Mutating an antibody Fv against a histidine kinase domain

A proline, flanked by a glycine and a threonine, sat in a loop at the heart of this binding site. It belonged to a histidine kinase domain-containing protein from Nitrosopumilales, and the binder facing it was an antibody Fv. Every structure and binding effect described here was computed, not measured.

The target sequence was: MPTADVKISCDPIRMTLVFTNLLTNAIDAINGSGAISVKVKQTKNKIIIDFENSGPTIPQDIMEKIFDPLFTTKSNGTGLGLPTCKKIVRQHNGDISVKNNPTTFTIELPQ

The starting Fv was: VH: QVQLQQPGAELVKPGASVKLSCKASGYTFSEHYMNWVKQRPGQGLEWIGNVIASSGFINYNEKFKNKATLTVDTSSSTAYMQLSSLTSDDSAFYYCVRESDRGLDYWGQGTLVTVSA VL: EIVMTQAAPSVPVTPGESVSISCRSSKSLVAQYGYIALNWFLQRPGQSPQLLIYRASNRFSGVPDRFSGSGSETAFTLRTSRVEAEDVGVYYCMQGTQRPYTFGSGTKLELK

Binder residues carry H: or L: for the heavy or light chain, while target residues, such as that proline, Pro56, carry no prefix. Numbering runs sequentially along each chain and follows no antibody scheme. Each mutant was made from the best design up to that point, the parent sequence, and its mutations were kept only if it ranked higher.

The first mutant was H:Ser30Arg + L:Tyr35Thr + L:Gly96Lys. The tyrosine, in CDR-L1, had rested on Pro59 and Ile62, while the serine only grazed Asn101 and the glycine Pro56. Predicted binding strength came out lower than for the parent sequence. The threonine kept the tyrosine's partners, and neither new positive side chain found a firm contact. Nearby, L:Tyr33 slipped off Ile62 and L:Arg99 off Pro56, so looser packing may have been the cost.

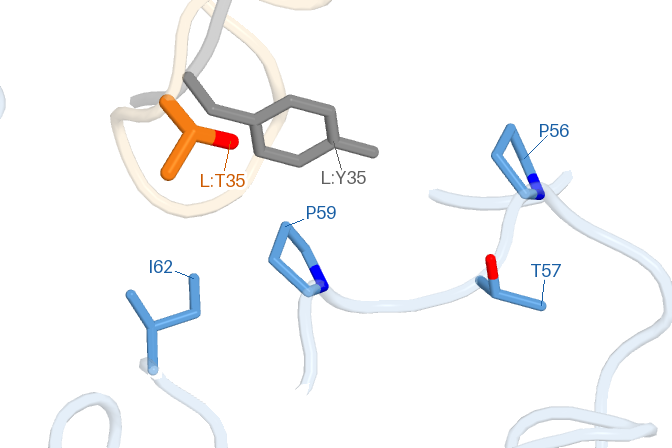
L:Tyr35Thr near Pro59 and Ile62, with the old side chain gray, the new one orange and target residues blue. Each close-up shows one of several predicted models, with close polar atoms joined by dashes; the description keeps to bonds found in a majority of the models.

Next came H:Tyr33Ile + L:Tyr35Thr + L:Arg55Gly. H:Tyr33, in CDR-H1, had hydrogen-bonded to the Gly55 backbone and leaned on Asn101. Both light-chain residues had touched Pro59, with the arginine also forming a salt bridge to Asp61. Benchmarked against the parent sequence, this mutant ranked lower for predicted binding. The threonine again kept its partners, but the isoleucine merely brushed Thr57 and the glycine had no lasting contact. Losing either the heavy-chain ring or the salt bridge could explain the drop.

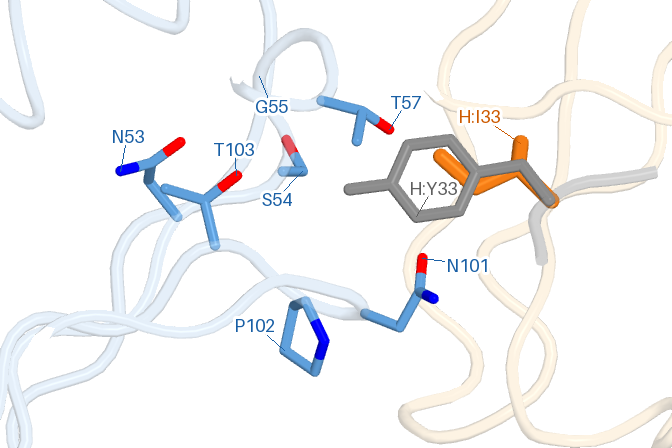
H:Tyr33Ile, shown with target residues including Gly55, Thr57 and Asn101.

H:Ile52Leu changed a CDR-H2 residue that lay against Ser54 and Pro102. With this mutation, the binder was predicted to hold the target more firmly, and it became the parent sequence. The leucine packed against Asn101 and Pro102, H:Ser55 reached Pro102, and H:Phe57 gained Glu52 and Asn53, although some contacts lapsed, including the bond from H:Tyr33 to Gly55. Leucine branches farther from the backbone than isoleucine, which probably let the loop settle more snugly.

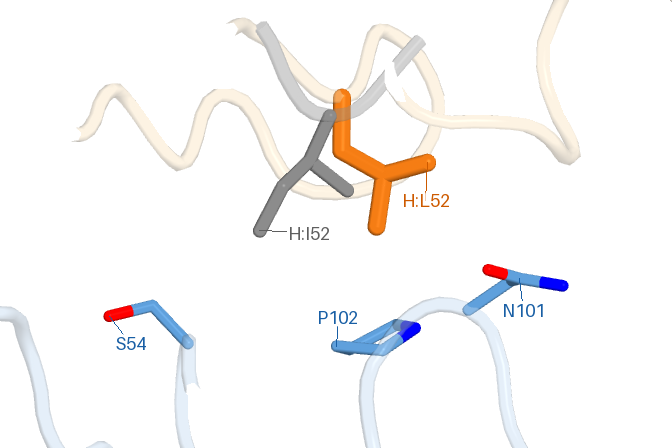
H:Ile52Leu beside Ser54, Asn101 and Pro102.

H:Tyr33Glu replaced a ring that now made only light contact with Asn53, Ser54, Gly55, Thr57, Asn101 and Pro102. Computed binding strength was far lower than for the parent sequence. The glutamate retained just a faint touch on Thr57. The tyrosine had probably filled the space between two target loops, a job poorly suited to a smaller, charged side chain.

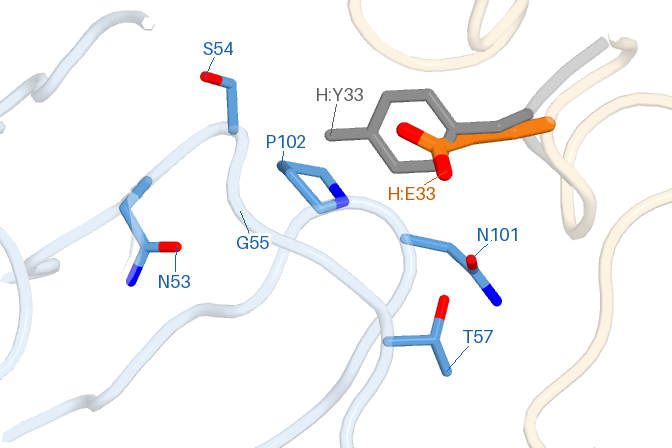
H:Tyr33Glu by the target loops bearing Gly55 and Asn101.

H:Tyr33Leu put a hydrophobic side chain in place of the same loosely touching ring. Compared with the parent sequence, it ranked far lower for predicted binding. The leucine only skimmed Thr57 and Asn101, and the packing recently gained by H:Ser55 and H:Phe57 disappeared. Hydrophobicity alone was apparently insufficient, and the tyrosine's shape or hydroxyl mattered more than its light contacts suggested.

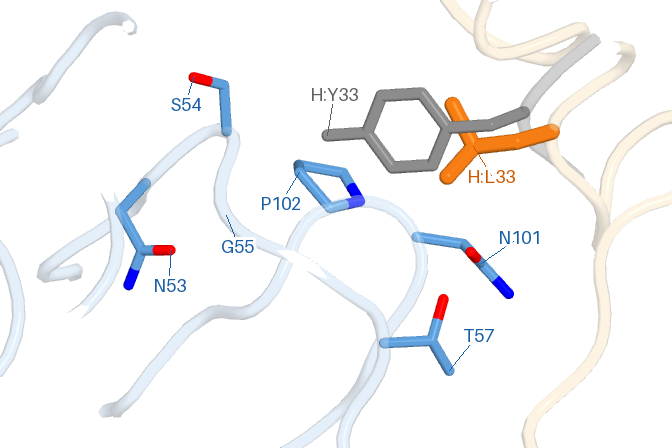
H:Tyr33Leu, with Thr57, Asn101 and Pro102 among the target residues.

In H:Glu31Asp + H:Asn59Phe + L:Gly34Arg, the glutamate had bonded through its backbone to Asn101, the asparagine had bonded to the backbone and side chain of Ser54, and the glycine had no stable partner. With these mutations, the modelled binder held the target less firmly. The aspartate preserved the backbone bond and the arginine reached Thr72, but the phenylalanine lay against Ser33. Its ring could not replace the hydrogen bonds to Ser54, a likely source of the loss.

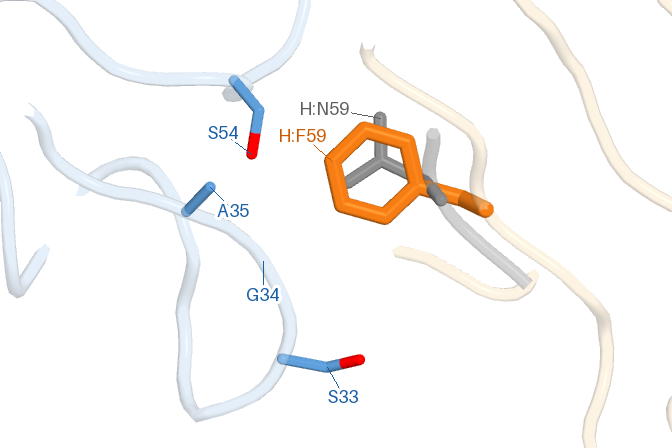
H:Asn59Phe near Ser33, Gly34, Ala35 and Ser54.

L:Tyr101Phe removed the hydroxyl from a CDR-L3 ring that grazed Pro56. Predicted binding strength seemed level with the parent sequence, so the mutation was not kept. The phenylalanine sat more closely on Pro56, and H:Glu99 gained a hydrogen bond to Thr57. The hydroxyl looked dispensable, though the added contacts brought no clear benefit.

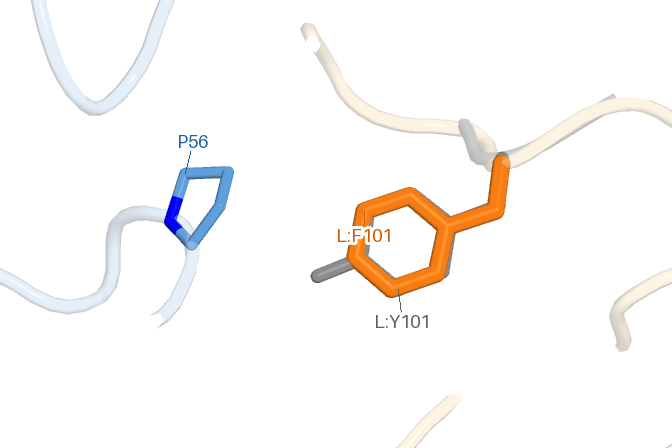
L:Tyr101Phe next to Pro56.

H:Leu52Asp + H:Ser100Gly + L:Arg99Tyr altered the leucine on Asn101 and Pro102, a serine brushing Thr57, and an arginine that bonded to the Ser54 backbone and lay along Gly55 and Pro56. Against the parent sequence, this mutant ranked lower for computed binding. The tyrosine kept the arginine's contacts and added a bond to the Gly55 backbone, while the glycine still brushed Thr57. The aspartate, however, scarcely reached its partners, and neighbouring CDR-H2 contacts fell away. A charge beside the nonpolar Pro102 ring was plausibly the problem.

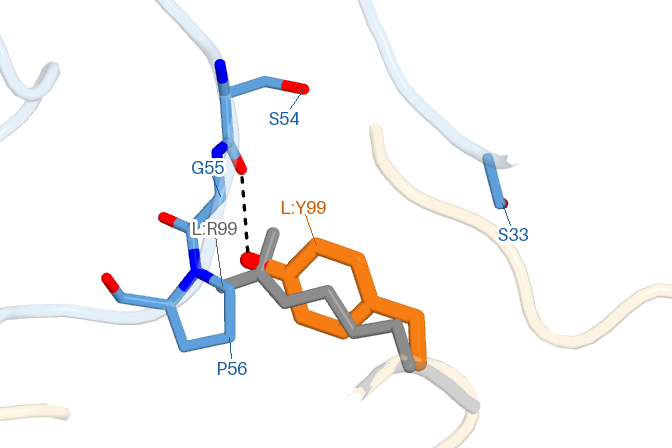
L:Arg99Tyr alongside Ser54, Gly55 and Pro56.

L:Tyr33Asp exchanged the CDR-L1 tyrosine that nestled against Ile58 and Ile66. With it, the binder was expected to hold the target far less firmly. The aspartate made only glancing contact with those isoleucines and their neighbours, and L:Gln32 lost its bond to the Asn25 backbone. A short carboxylate presumably could neither cover this hydrophobic patch nor repay the cost of shedding water there.

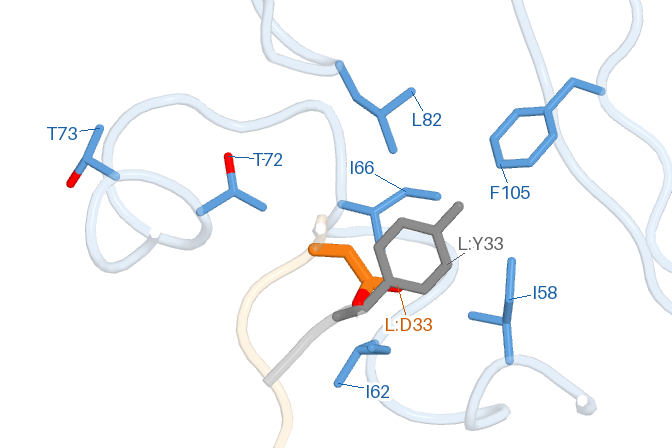
L:Tyr33Asp among Ile58, Ile62, Ile66, Leu82 and Phe105.

Then came H:Asp101Glu + L:Gln32Pro + L:Gln98Asn. The aspartate had touched Pro59 and bonded to the Gln60 backbone, L:Gln32 had touched Ala29 and bonded to the Asn25 backbone, and L:Gln98 had bonded to Asn31. Modelled binding strength fell far below that of the parent sequence. The proline lost hold of the target, and the asparagine met Asn31 without a hydrogen bond. The longer glutamate kept its contacts but brought its negative charge close to Asp61. Lost bonds and repulsion may both have contributed.

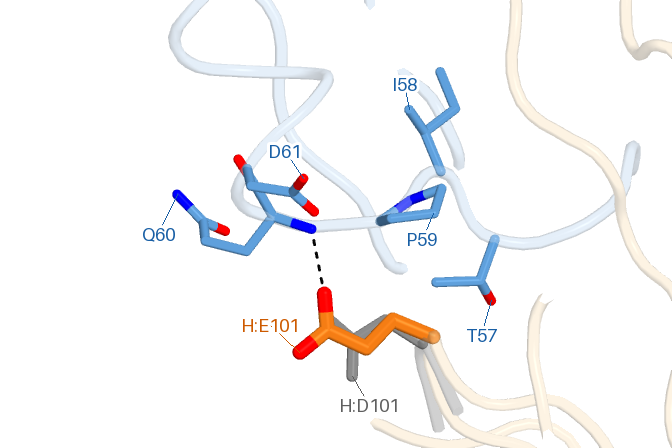
H:Asp101Glu near Pro59, Gln60 and Asp61.

H:Asn59Tyr + L:Tyr33Arg + L:Gly96Leu replaced the asparagine bonded to Ser54, the tyrosine on Ile58 and Ile66, and the glycine at the edge of Pro56. Benchmarked against the parent sequence, it ranked far lower for predicted binding. H:Tyr59 bonded to Ser33 instead, the leucine added little, and L:Arg99 came away from Gly55 and Pro56. L:Arg33 reached the isoleucines and bonded to Asn25, but its charge was probably unwelcome in that oily setting, compounding the lost bonds to Ser54.

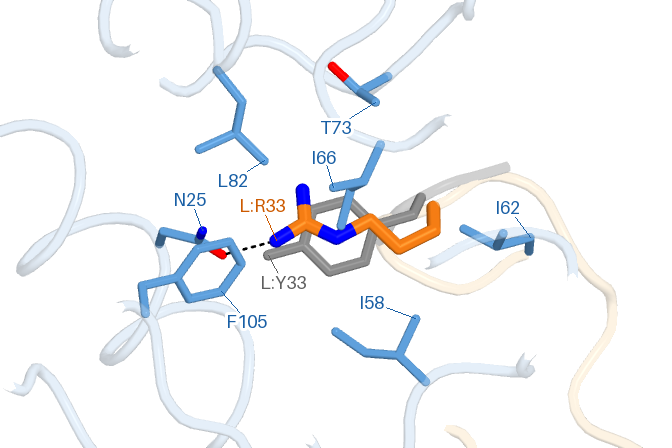
L:Tyr33Arg with Asn25, Ile58, Ile62 and Ile66.

H:Ser55Tyr enlarged a small CDR-H2 residue that rested on Pro102. With this mutation, the binder was predicted to grip the target less firmly. The tyrosine kept Pro102 and added hydrogen bonds to Lys39 and Glu52, yet H:Ser54 lost its bond to the Asn101 backbone and H:Phe57 lost Glu52. The bulky ring seemed to make its contacts at its neighbours' expense.

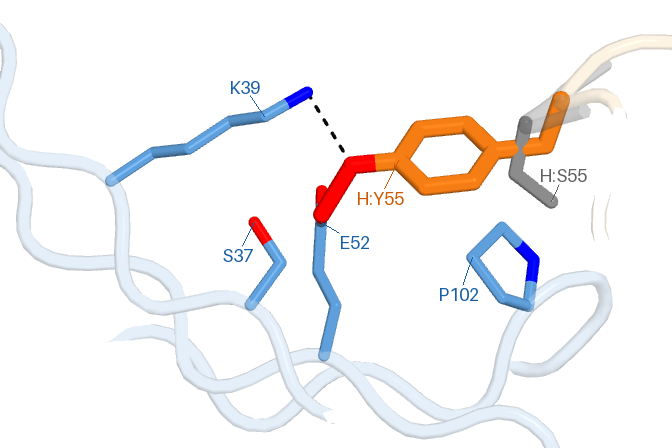
H:Ser55Tyr beside Ser37, Lys39, Glu52 and Pro102.

L:Arg55Met + L:Arg99Asn + L:Tyr101His changed the arginine paired with Asp61, the arginine running from Ser54 to Pro56, and the tyrosine grazing Pro56. Computed binding strength was about level with the parent sequence, which stayed in place. The methionine lay on Pro59 and Ile62, the asparagine bonded through its backbone to Asn31, and the histidine met Pro56, while H:Glu99 bonded to Thr57. These gains may have offset the lost salt bridge and loop contacts.

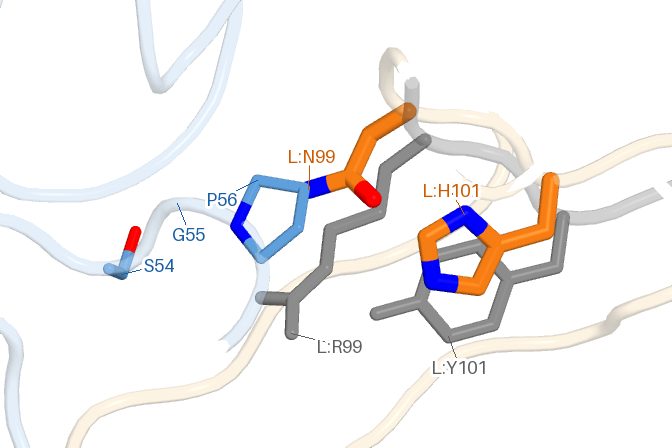
L:Arg99Asn + L:Tyr101His by Ser54, Gly55 and Pro56.

In H:Glu99Leu + L:Tyr33Trp + L:Thr97Tyr, the glutamate had lightly touched Pro56 and Thr57, the tyrosine had covered Ile58 and Ile66, and the threonine had skimmed Pro56. Set against the parent sequence, the mutant ranked far lower for modelled binding. The tryptophan spread across the hydrophobic patch and the new tyrosine engaged Asn31, but the leucine found no partner and H:Asn59 lost its bonds to Ser54. The larger rings may have shifted the Fv, though no single mutation could be blamed.

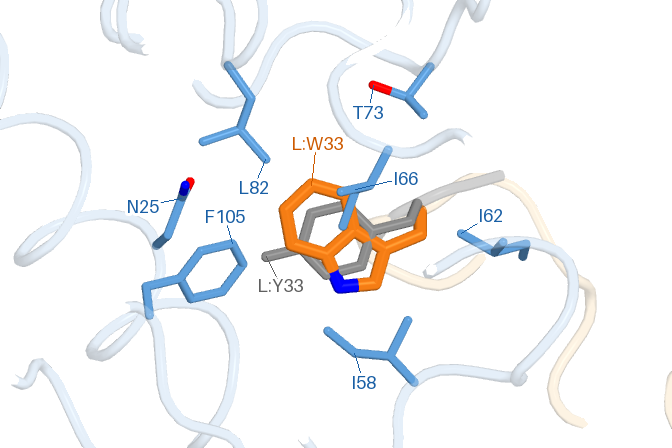
L:Tyr33Trp amid Ile58, Ile62, Ile66, Leu82 and Phe105.

H:Phe57Tyr + H:Glu99His + L:Gln98Thr involved that same glutamate, the glutamine bonded to Asn31, and a phenylalanine spanning Ala35, Glu52, Asn53, Ser54 and Pro102. With these mutations, the binder was expected to hold the target less firmly. The tyrosine kept the ring's packing and added a bond to Glu52. However, the histidine made no lasting contact, the threonine hardly reached Asn31, and H:Asn59 lost its bond to the Ser54 backbone. Those losses probably outweighed the new bonds.

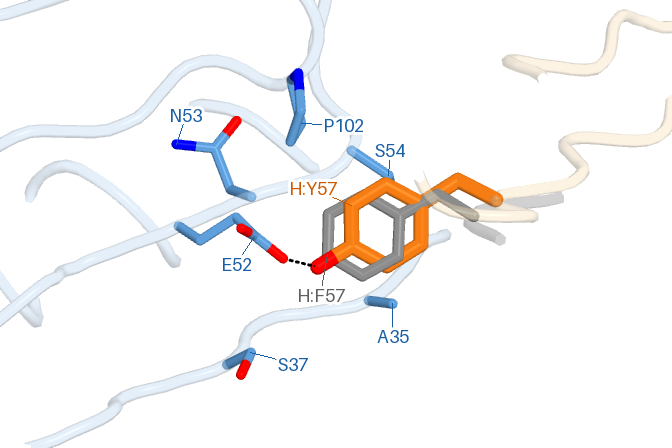
H:Phe57Tyr against Ala35, Glu52, Asn53, Ser54 and Pro102.

L:Ala31Gly + L:Arg99Tyr + L:Tyr101Trp replaced an alanine with no stable contact, the arginine along Ser54, Gly55 and Pro56, and the tyrosine at the edge of Pro56. Predicted binding strength was higher than for the parent sequence, and all three mutations were carried forward. L:Tyr99 kept the arginine's partners, added Ile30, and bonded through its backbone to Asn31. The tryptophan packed against Pro56, H:Glu99 bonded to Thr57, and the glycine stayed clear of the target. Aromatic faces pack well on proline, which may explain the gain. Still, none of these mutations was tested alone, and L:Arg99Tyr had earlier appeared in a lower-ranked mutant.

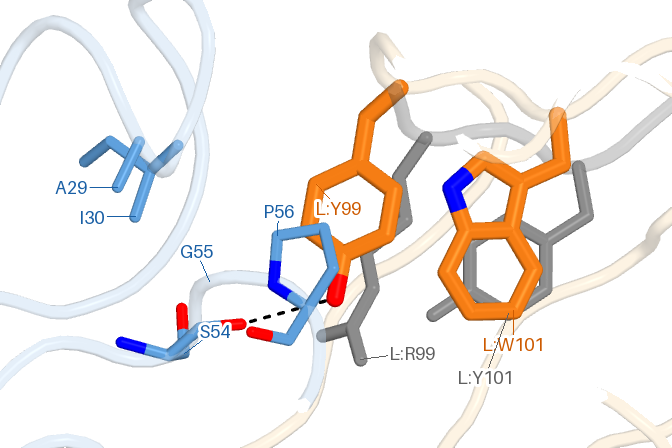
L:Arg99Tyr + L:Tyr101Trp with Ile30, Ser54, Gly55 and Pro56.

H:Leu52Phe + H:Glu99Ile + L:Tyr99Asn altered the leucine on Asn101 and Pro102, the glutamate now bonded to Thr57, and the new tyrosine on Ile30, Gly55 and Pro56. Benchmarked against the updated parent sequence, it ranked far lower for predicted binding. The phenylalanine kept only Asn101, the isoleucine lost Thr57, and the asparagine retained just the backbone bond to Asn31. Other CDR-H2 contacts also lapsed, suggesting damage in several places at once.

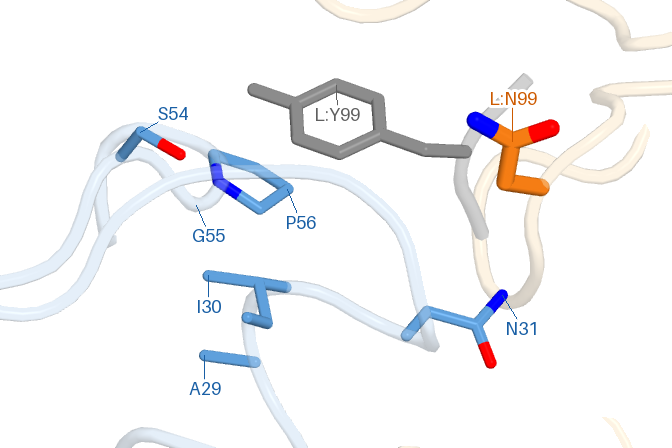
L:Tyr99Asn near Ile30, Asn31, Gly55 and Pro56.

In H:Ile58Leu + H:Ser100Phe + L:Tyr35Ser, the isoleucine had grazed Gly34, the serine had brushed Thr57, and the tyrosine had covered Pro59 and Ile62. With these mutations, the modelled binder held the target less firmly. The leucine had no steady partner, the phenylalanine met Gln60, and L:Ser35 kept Pro59 but traded Ile62 for a bond to Asp61. In CDR-H3, H:Arg102 took over the Thr57 backbone from H:Glu99. That rearrangement or the missing tyrosine ring could have been responsible.

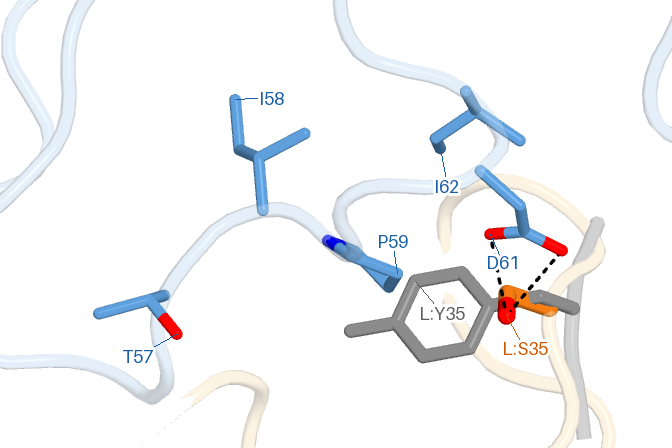
L:Tyr35Ser beside Pro59, Asp61 and Ile62.

The best design overall therefore carried H:Ile52Leu + L:Ala31Gly + L:Arg99Tyr + L:Tyr101Trp. It ranked far above the starting Fv for predicted binding, and its interface was modelled with confidence.

Its sequence was: VH: QVQLQQPGAELVKPGASVKLSCKASGYTFSEHYMNWVKQRPGQGLEWIGNVLASSGFINYNEKFKNKATLTVDTSSSTAYMQLSSLTSDDSAFYYCVRESDRGLDYWGQGTLVTVSA VL: EIVMTQAAPSVPVTPGESVSISCRSSKSLVGQYGYIALNWFLQRPGQSPQLLIYRASNRFSGVPDRFSGSGSETAFTLRTSRVEAEDVGVYYCMQGTQYPWTFGSGTKLELK

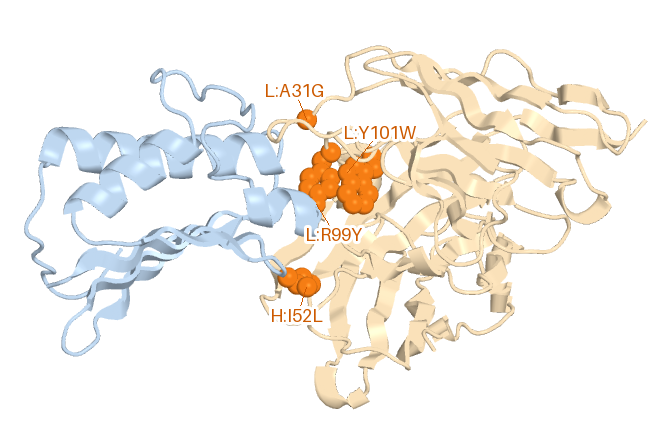
The whole final complex, with the target pale blue, the binder pale orange and side chains that differ from the start as orange spheres.

So what did this target want from a binder? The predictions favored tyrosine at both H:33 and L:33, the first lying between the Gly55 and Asn101 loops and the second covering the hydrophobic patch around Ile58 and Ile66. Single mutations supported both, and also favored leucine over isoleucine at H:52 and serine over tyrosine at H:55, beside Pro102.

On the less direct evidence of combined mutations, the predictions favored aromatic rings at L:99 and L:101 around Pro56, and at L:35 over Pro59 and Ile62. Alongside the broad packing of H:Phe57, they favored polar side chains that met the target's backbone: H:Asn59 at Ser54, H:Glu99 at Thr57, H:Asp101 at Gln60 and L:Gln32 at Asn25. The salt bridge from L:Arg55 to Asp61 appeared replaceable when other contacts compensated.

The predictions argued against charge on the hydrophobic patch or at H:52, a longer acid near Asp61, and bulk that gained contacts of its own while displacing those of its neighbours.